The target is a putative transposase from Actinomycetes.

Target sequence: MPKKIDDELKARAVRLVQDHRGEYSSLTAAAAVVAKQLGVGKESVRRWVIQAEVDDGQRAGASTEELAEIKALKAKVRRLEEDNAILKSATVLFAGELDPRNR

Starting nanobody, numbered sequentially along the chain: EVQLVESGGGLVQPGGSLRLSCTTSTSLSSIGLMGWYRQAPGKQRELVASILFLGRIKYADSMKGRFTISRDNARNTVFLEMNNLTTEDTAVYYCNAIVANEDDEFDSYWGQGTQVTVSS

Here is the predicted structure of the unmutated complex.
């Protein structure tokens, strides 16, 4: 499954950066090296490491759980807006069928 | 790219109040989560309060009852009302915005911070 593969890759990238952090002058430099080794974008590795630090309580920010909730709520809002648009369209159609001029 | 500008910090006596503002360069409706964080010298930055795009609010346990987060969508501004301040509230206060990007991931944006000093 692509999600399981992505999670394994993310965990490996984070572990490699953390294990070798002291060999580099910055998180950006360490992330760039690990990204090349794993064939992924360096911005992705940097984001994954930062997120792991947040989830471990080492850095302030929104946790992975909070981000997942935002995504789920946005999807739910999108679905409800789609359902509402369908109901509005049905209402317009029904109102048109009741109009004496269209009968 | 979202820009955040905090204001409203300053010097206040213990027991006093301050209202912080964070103005964003984009609509608040496009931001998934807005938050206030603070960092005292030598300490880790910590959550104070956050507000979800749908309006749900979360407070850190230590701030319950003293701090209030709110927003004005028309002015793209999030507020933090701080009451009954103590010297332990002395910190730089930062605004944070979490925005979904095109890669189905999130970007995090921080303001420059505003200093709050509680001192006799």
């Amino acid at each position: 499954m692509p999600k399981k593969i992505d999670d394994e890759l993310k965990a490996r990238a984070v572990r490699l950066v953390q294990d070798h952090r002291g060999e580099y002058s910055s998180l950006t430099a360490a992330a760039a090296v690990v990204a090349k080794q794993l064939g992924v974008g360096k911005e992705s590795v940097r984001r994954w490491v930062i997120q792991a630090e947040v989830d471990d309580g080492q850095r302030a920010g929104a946790s992975t759980e909070e981000l997942a909730e935002i995504k789920a709520l946005k999807a739910k809002v999108r679905r409800l807006e789609e359902d509402n648009a369908i109901l509005k369209s049905a209402t317009v159609l029904f109102a048109g069928e009741l109009d004496p001029r269209n009968r | 790219e979202v820009q955040l500008v905090e204001s409203g910090g300053g010097l206040v006596q213990p027991g006093g109040s301050l209202r912080l503002s964070c103005t964003t360069s984009t609509s608040l409706s496009s931001i998934g989560l807005m938050g206030w964080y603070r960092q005292a010298p030598g300490k880790q930055r910590e959550l104070v309060a956050s507000i979800l795009f749908l309006g749900r609010i979360k407070y850190a346990d230590s701030m319950k009852g003293r701090f209030t987060i709110s927003r004005d969508n028309a002015r793209n501004t999030v507020f933090l009302e701080m009451n009954n301040l103590t010297t332990e509230d002395t910190a730089v206060y930062y605004c944070n915005a979490i925005v979904a990007n095109e890669d189905d991931e999130f970007d995090s944006y921080w303001g420059q911070g505003t200093q709050v000093t509680v001192s006799s």

All structures and binding changes here come from a computational model that judges predicted interfaces, and none has been measured.

The binder's Phe106, in CDR3, rests against Leu67, Ile70 and Lys71 on a target helix. Could changing Phe106 to Leu weaken the predicted interaction?

Result: Yes, it likely weakens it a great deal. The model can no longer place the binder with confidence. Leucine is hydrophobic too, but may be too small to replace the ring. The starting design remains the running best.

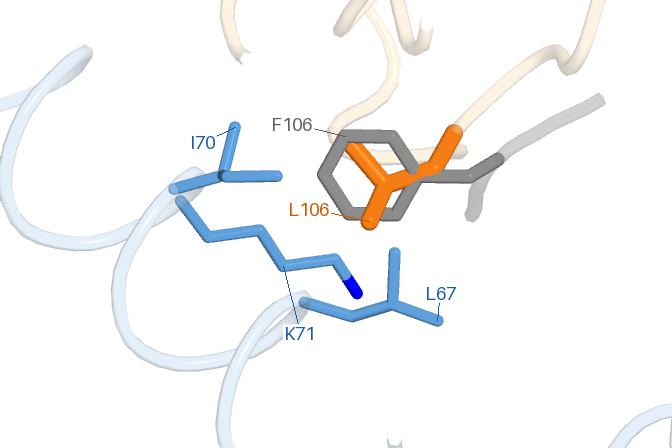
Phe106 to Leu, with the old side chain in gray, the new one in orange, and the target's Leu67, Ile70 and Lys71 in blue. Here and below, any dashes link polar atoms that lie close in one sampled model; only those that persist from model to model count as bonds in the text.

Gly32, in the binder's CDR1, only grazes the target's Ile70 and Lys74. Does changing Gly32 to Asp tend to improve or spoil predicted binding?

Result: It tends to improve it. Asp32 lies against both residues and forms a salt bridge with Lys74, while the binder's Leu52 gains contact with Ile70. The likely benefit is a negative charge beside the lysine, where glycine had no side chain to offer. This mutant becomes the running best, and Asp32 is carried forward.

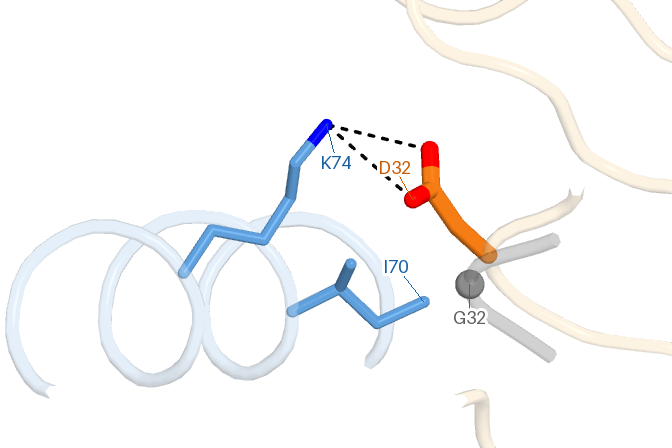
Gly32 to Asp, beside the target's Ile70 and Lys74.

In the new running best, the binder's Phe106 still covers the target's Leu67, Ile70 and Lys71. True or false: Phe106 to Val strengthens predicted binding.

Result: False; it gets much weaker. No reliable pose emerges. Valine is shorter than leucine and probably cannot span the surface the ring covered.

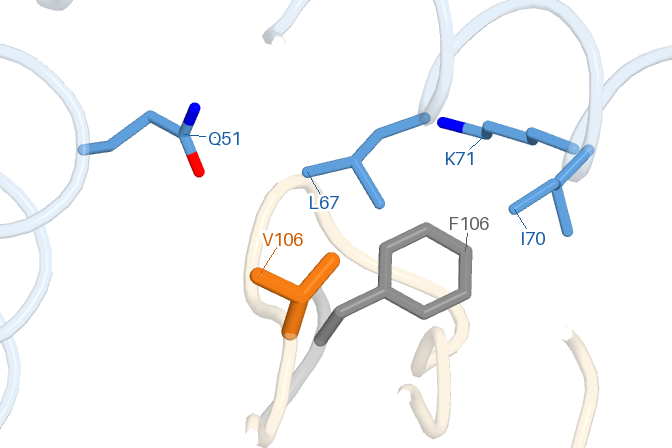
Phe106 to Val, with the target's Gln51, Leu67, Ile70 and Lys71.

The binder's Glu105, in CDR3, forms salt bridges with the target's Lys10 and Arg47 and a hydrogen bond with its Trp48. How would Glu105 to Trp change the modelled engagement?

Result: It leaves engagement about the same. The tryptophan leans on the target's Ser44, Arg47 and Trp48, while the binder's Ile98 loses touch with the target's Ala62. New packing may roughly repay the lost interactions. Glu105 stays.

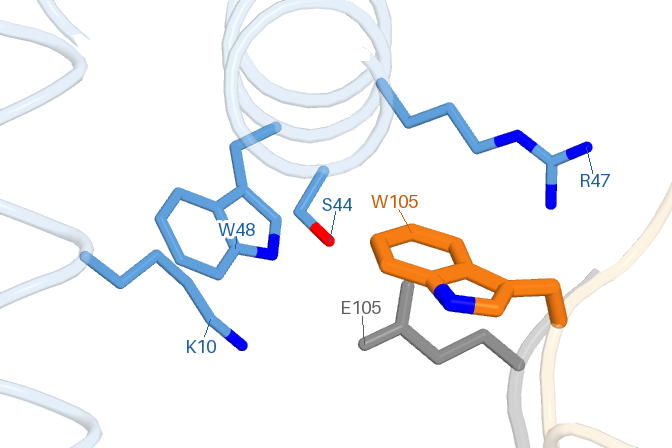
Glu105 to Trp, among the target's Lys10, Ser44, Arg47 and Trp48.

Phe53, in the binder's CDR2, sits against the target's Leu73 and Lys74. Does the Phe53 to Asn mutant retain less predicted affinity than the running best?

Result: Yes, it retains less. Asn53 makes no lasting contact with the target. A small polar group seems a poor substitute for a ring lying across a leucine and the hydrocarbon stem of a lysine.

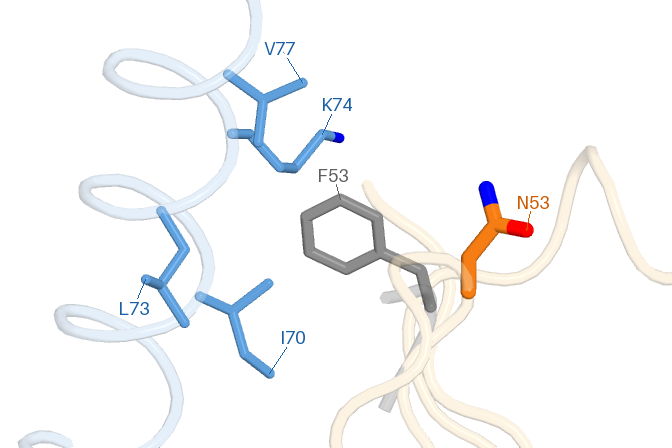
Phe53 to Asn, facing the target's Ile70, Leu73, Lys74 and Val77.

The binder's Asp103, in CDR3, forms a salt bridge with the target's Arg47. Could Asp103 to Glu weaken the predicted interaction?

Result: Unlikely; it should stay similar. Glutamate makes the same bridge, which suggests that this pairing tolerates one extra carbon of reach. The running best keeps Asp103.

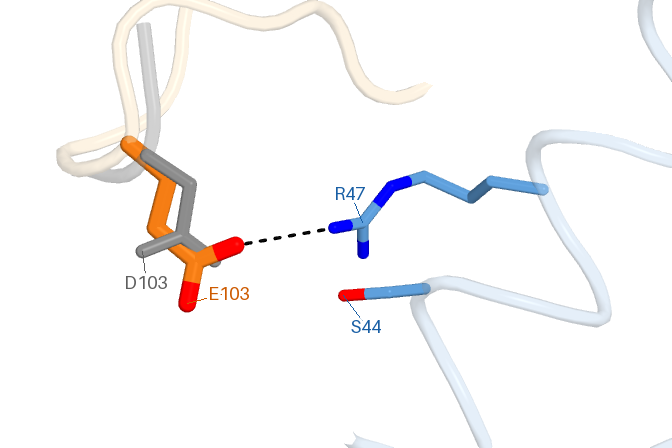
Asp103 to Glu, near the target's Ser44 and Arg47.

Asn101, also in the binder's CDR3, just brushes the target's Arg47. Is Asn101 to Pro expected to improve or spoil binding?

Result: It is expected to spoil it badly. Pro101 makes only glancing contact, now with the target's Lys74, and the backbone of the binder's Ala100 gains a hydrogen bond to that lysine. These contacts do not explain so large a loss. Proline restricts the backbone and removes an amide hydrogen, so it may force the loop into a less suitable shape.

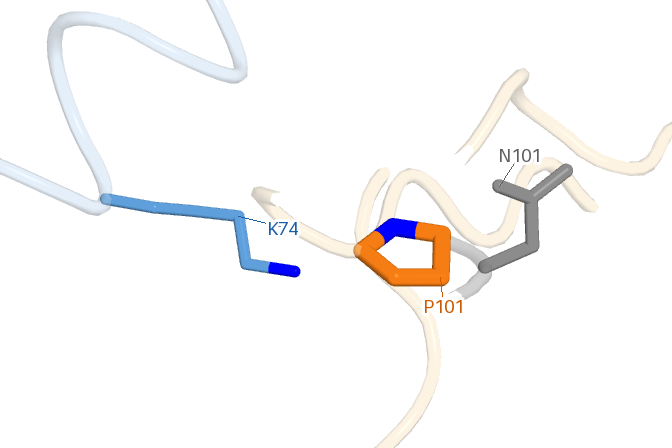
Asn101 to Pro, with the old binder laid onto the new pose near the target's Lys74.

The binder's Phe106, lying on the target's Leu67, Ile70 and Lys71, is changed to Leu again, this time with Asp32 present. True or false: Phe106 to Leu strengthens predicted binding in this setting.

Result: False; it gets far weaker. The binder's placement is again uncertain. The added salt bridge apparently cannot make up for the missing ring.

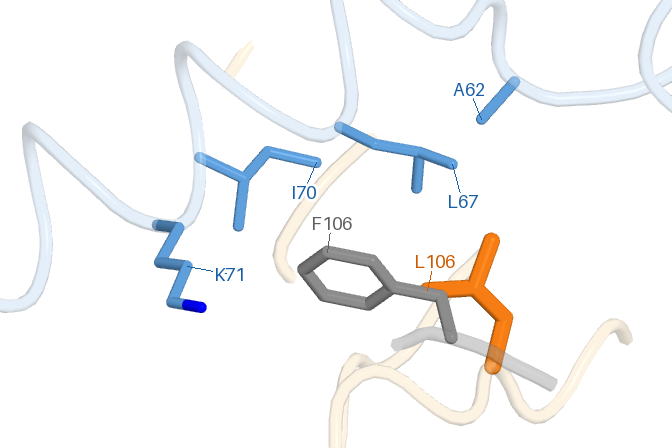
Phe106 to Leu in the Asp32 design, with the target's Ala62, Leu67, Ile70 and Lys71.

Back in CDR2, the binder's Phe53 covers the target's Leu73 and Lys74. How would Phe53 to Ser change the computed engagement?

Result: It weakens engagement. Like asparagine, serine finds no stable partner on the target, and probably leaves this hydrophobic stretch of helix uncovered.

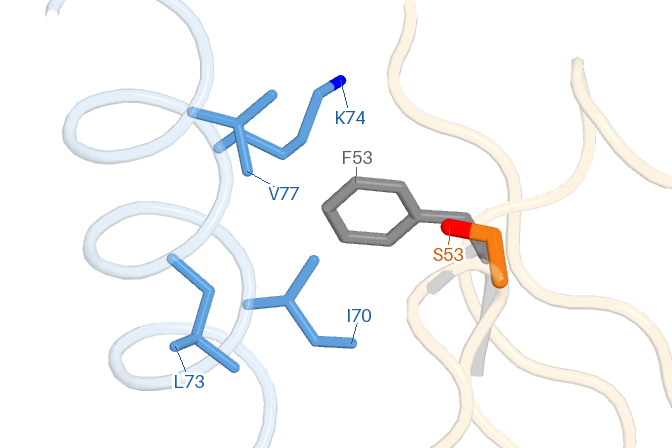
Phe53 to Ser, opposite the target's Ile70, Leu73, Lys74 and Val77.

The next mutant changes the binder's Phe106 to Ile, at the patch formed by the target's Leu67, Ile70 and Lys71. Does it retain less predicted affinity than the running best?

Result: Yes, it retains far less. The model settles on no trustworthy complex. Leucine, valine and isoleucine now give the same outcome, suggesting that the patch needs the size or flat face of the ring as well as its hydrophobicity.

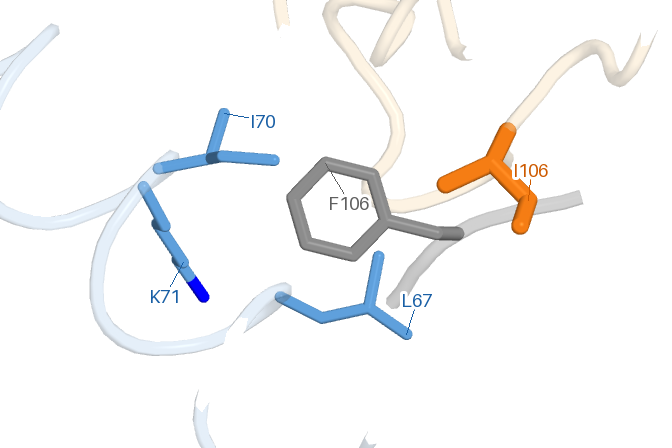
Phe106 to Ile, with the target's Leu67, Ile70 and Lys71.

The binder's Leu52, in CDR2, touches the target's Ile70. Could Leu52 to Ile weaken the modelled interaction?

Result: Unlikely; it should stay about level. Ile52 keeps the contact. The binder's Phe53 also reaches the target's Ile70, while its Ile98 slips off the target's Ala62. Either branching pattern seems to fit here, and Leu52 is kept.

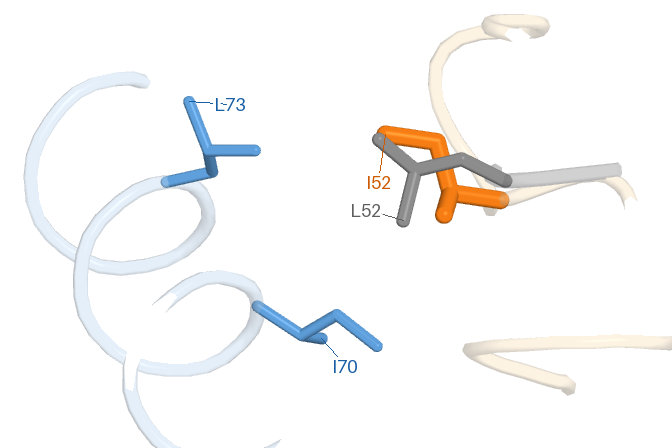
Leu52 to Ile, next to the target's Ile70 and Leu73.

Next door, the binder's Phe53 rests on the target's Leu73 and Lys74. Does Phe53 to Ile tend to improve or spoil predicted binding?

Result: It tends to spoil it severely. Ile53 holds no consistent contact, and the binder's Leu54 loses its hold on the target's Leu73. Hydrophobicity alone appears insufficient. Isoleucine branches close to the backbone and may disturb its neighbor, which could be why it fares worse than the small polar residues.

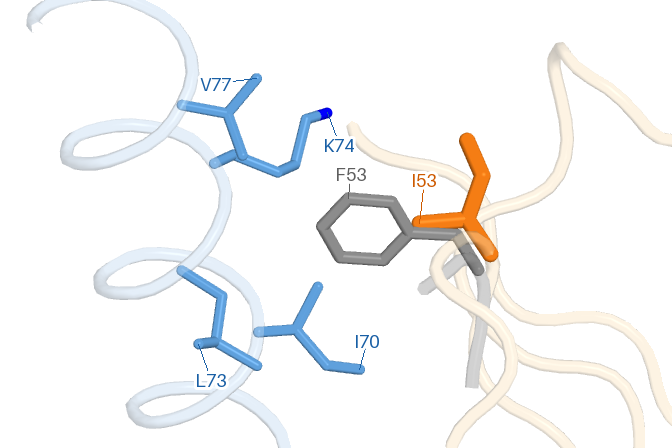
Phe53 to Ile, with the target's Ile70, Leu73, Lys74 and Val77.

Arg56, in the binder's CDR2, makes a salt bridge with the target's Glu69. True or false: Arg56 to Pro strengthens predicted binding.

Result: False; it gets weaker. The bridge disappears, and proline makes no regular contact in its place. Lost charge pairing is a plausible cause, though this mutant cannot separate that from proline's effect on the backbone.

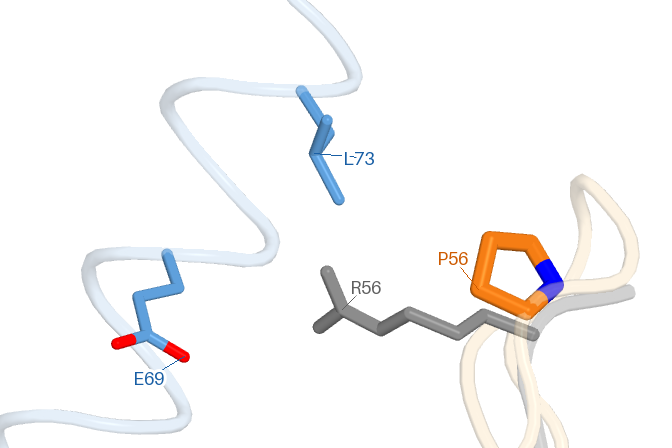
Arg56 to Pro, near the target's Glu69 and Leu73.

Another mutant changes the binder's Phe53 to Arg, where the ring meets the target's Leu73 and Lys74. How would this change the modelled engagement?

Result: It weakens engagement sharply. The binder has no dependable docked position. Arginine has length, but would bring positive charge close to the target's Lys74 and onto a hydrophobic surface. All four replacements point to a preference for the ring.

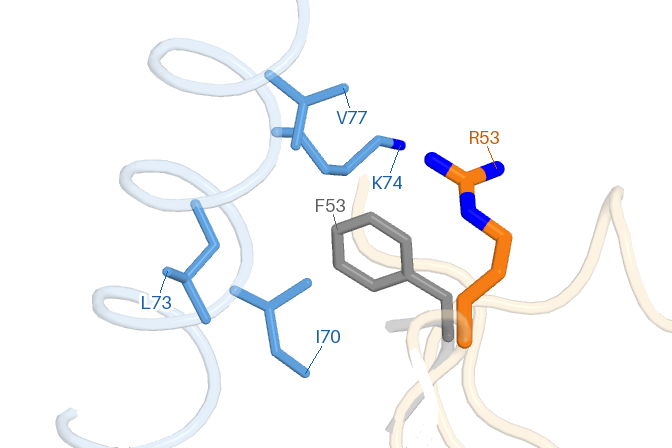
Phe53 to Arg, with the mutant laid onto the earlier design's pose beside the target's Ile70, Leu73, Lys74 and Val77.

The binder's Lys58, in CDR2, forms a salt bridge with the target's Glu66. Does the Lys58 to Arg mutant retain less predicted affinity than the running best?

Result: No, it retains about the same. Arginine preserves the bridge, so either positive side chain appears to serve. Lys58 stays.

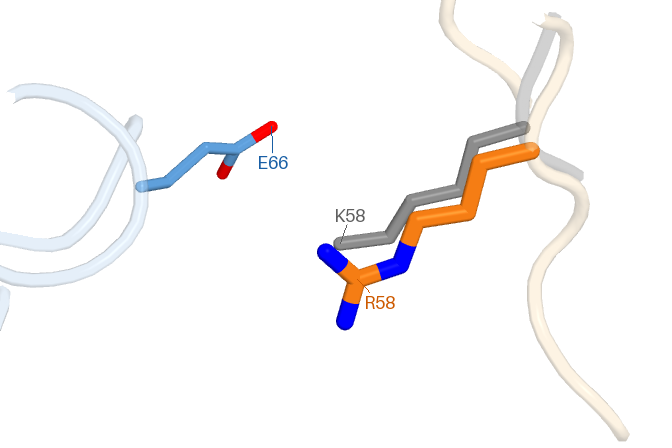
Lys58 to Arg, facing the target's Glu66.

The binder's Ile98, in CDR3, touches Ala62 in a target loop. Could Ile98 to Tyr weaken the predicted interaction?

Result: Unlikely; it should strengthen it. Tyr98 spreads over the target's Gly61, Ala62 and Leu67 and hydrogen bonds to the backbone of Ala62. The binder's Phe53 also gains contact with the target's Ile70. Tyrosine probably suits this spot because small loop residues leave room for a ring and expose backbone for bonding. This mutant becomes the running best.

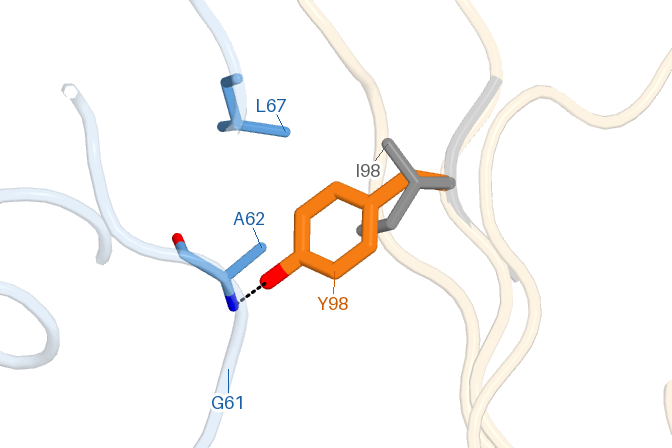
Ile98 to Tyr, against the target's Gly61, Ala62 and Leu67.

The best design overall carries Gly32 to Asp and Ile98 to Tyr. It is predicted to bind far better than the starting nanobody, with moderate confidence in the modelled interface.

Final sequence: EVQLVESGGGLVQPGGSLRLSCTTSTSLSSIDLMGWYRQAPGKQRELVASILFLGRIKYADSMKGRFTISRDNARNTVFLEMNNLTTEDTAVYYCNAYVANEDDEFDSYWGQGTQVTVSS

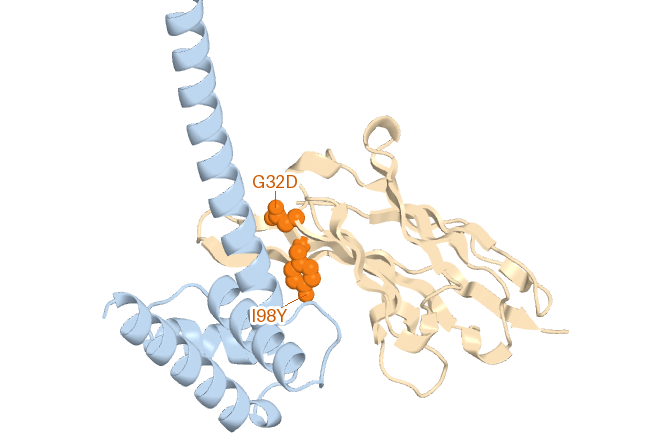
The final complex, with the target in pale blue, the binder in pale orange, and the changed side chains, Asp32 and Tyr98, as orange spheres.

For this target, the predictions favor aromatic rings along the helix running from Leu67 to Val77. The binder's Phe106 covers Leu67, Ile70 and Lys71, and its Phe53 covers Ile70, Leu73 and Lys74, supported by binder leucines at 33, 52 and 54. They also favor tyrosine at binder position 98, where it can both pack and hydrogen bond against the target's Gly61 and Ala62 loop.

Around that core, the model prefers complementary charges: the binder's Asp32 against the target's Lys74, and its Arg56 against the target's Glu69. There is more freedom at binder positions 52, 58 and 103, where similar side chains perform alike, and at 105, where tryptophan roughly matches glutamate. The predictions argue against smaller aliphatic residues at 106, against polar, positive or aliphatic replacements at 53, and against proline at 56 or 101.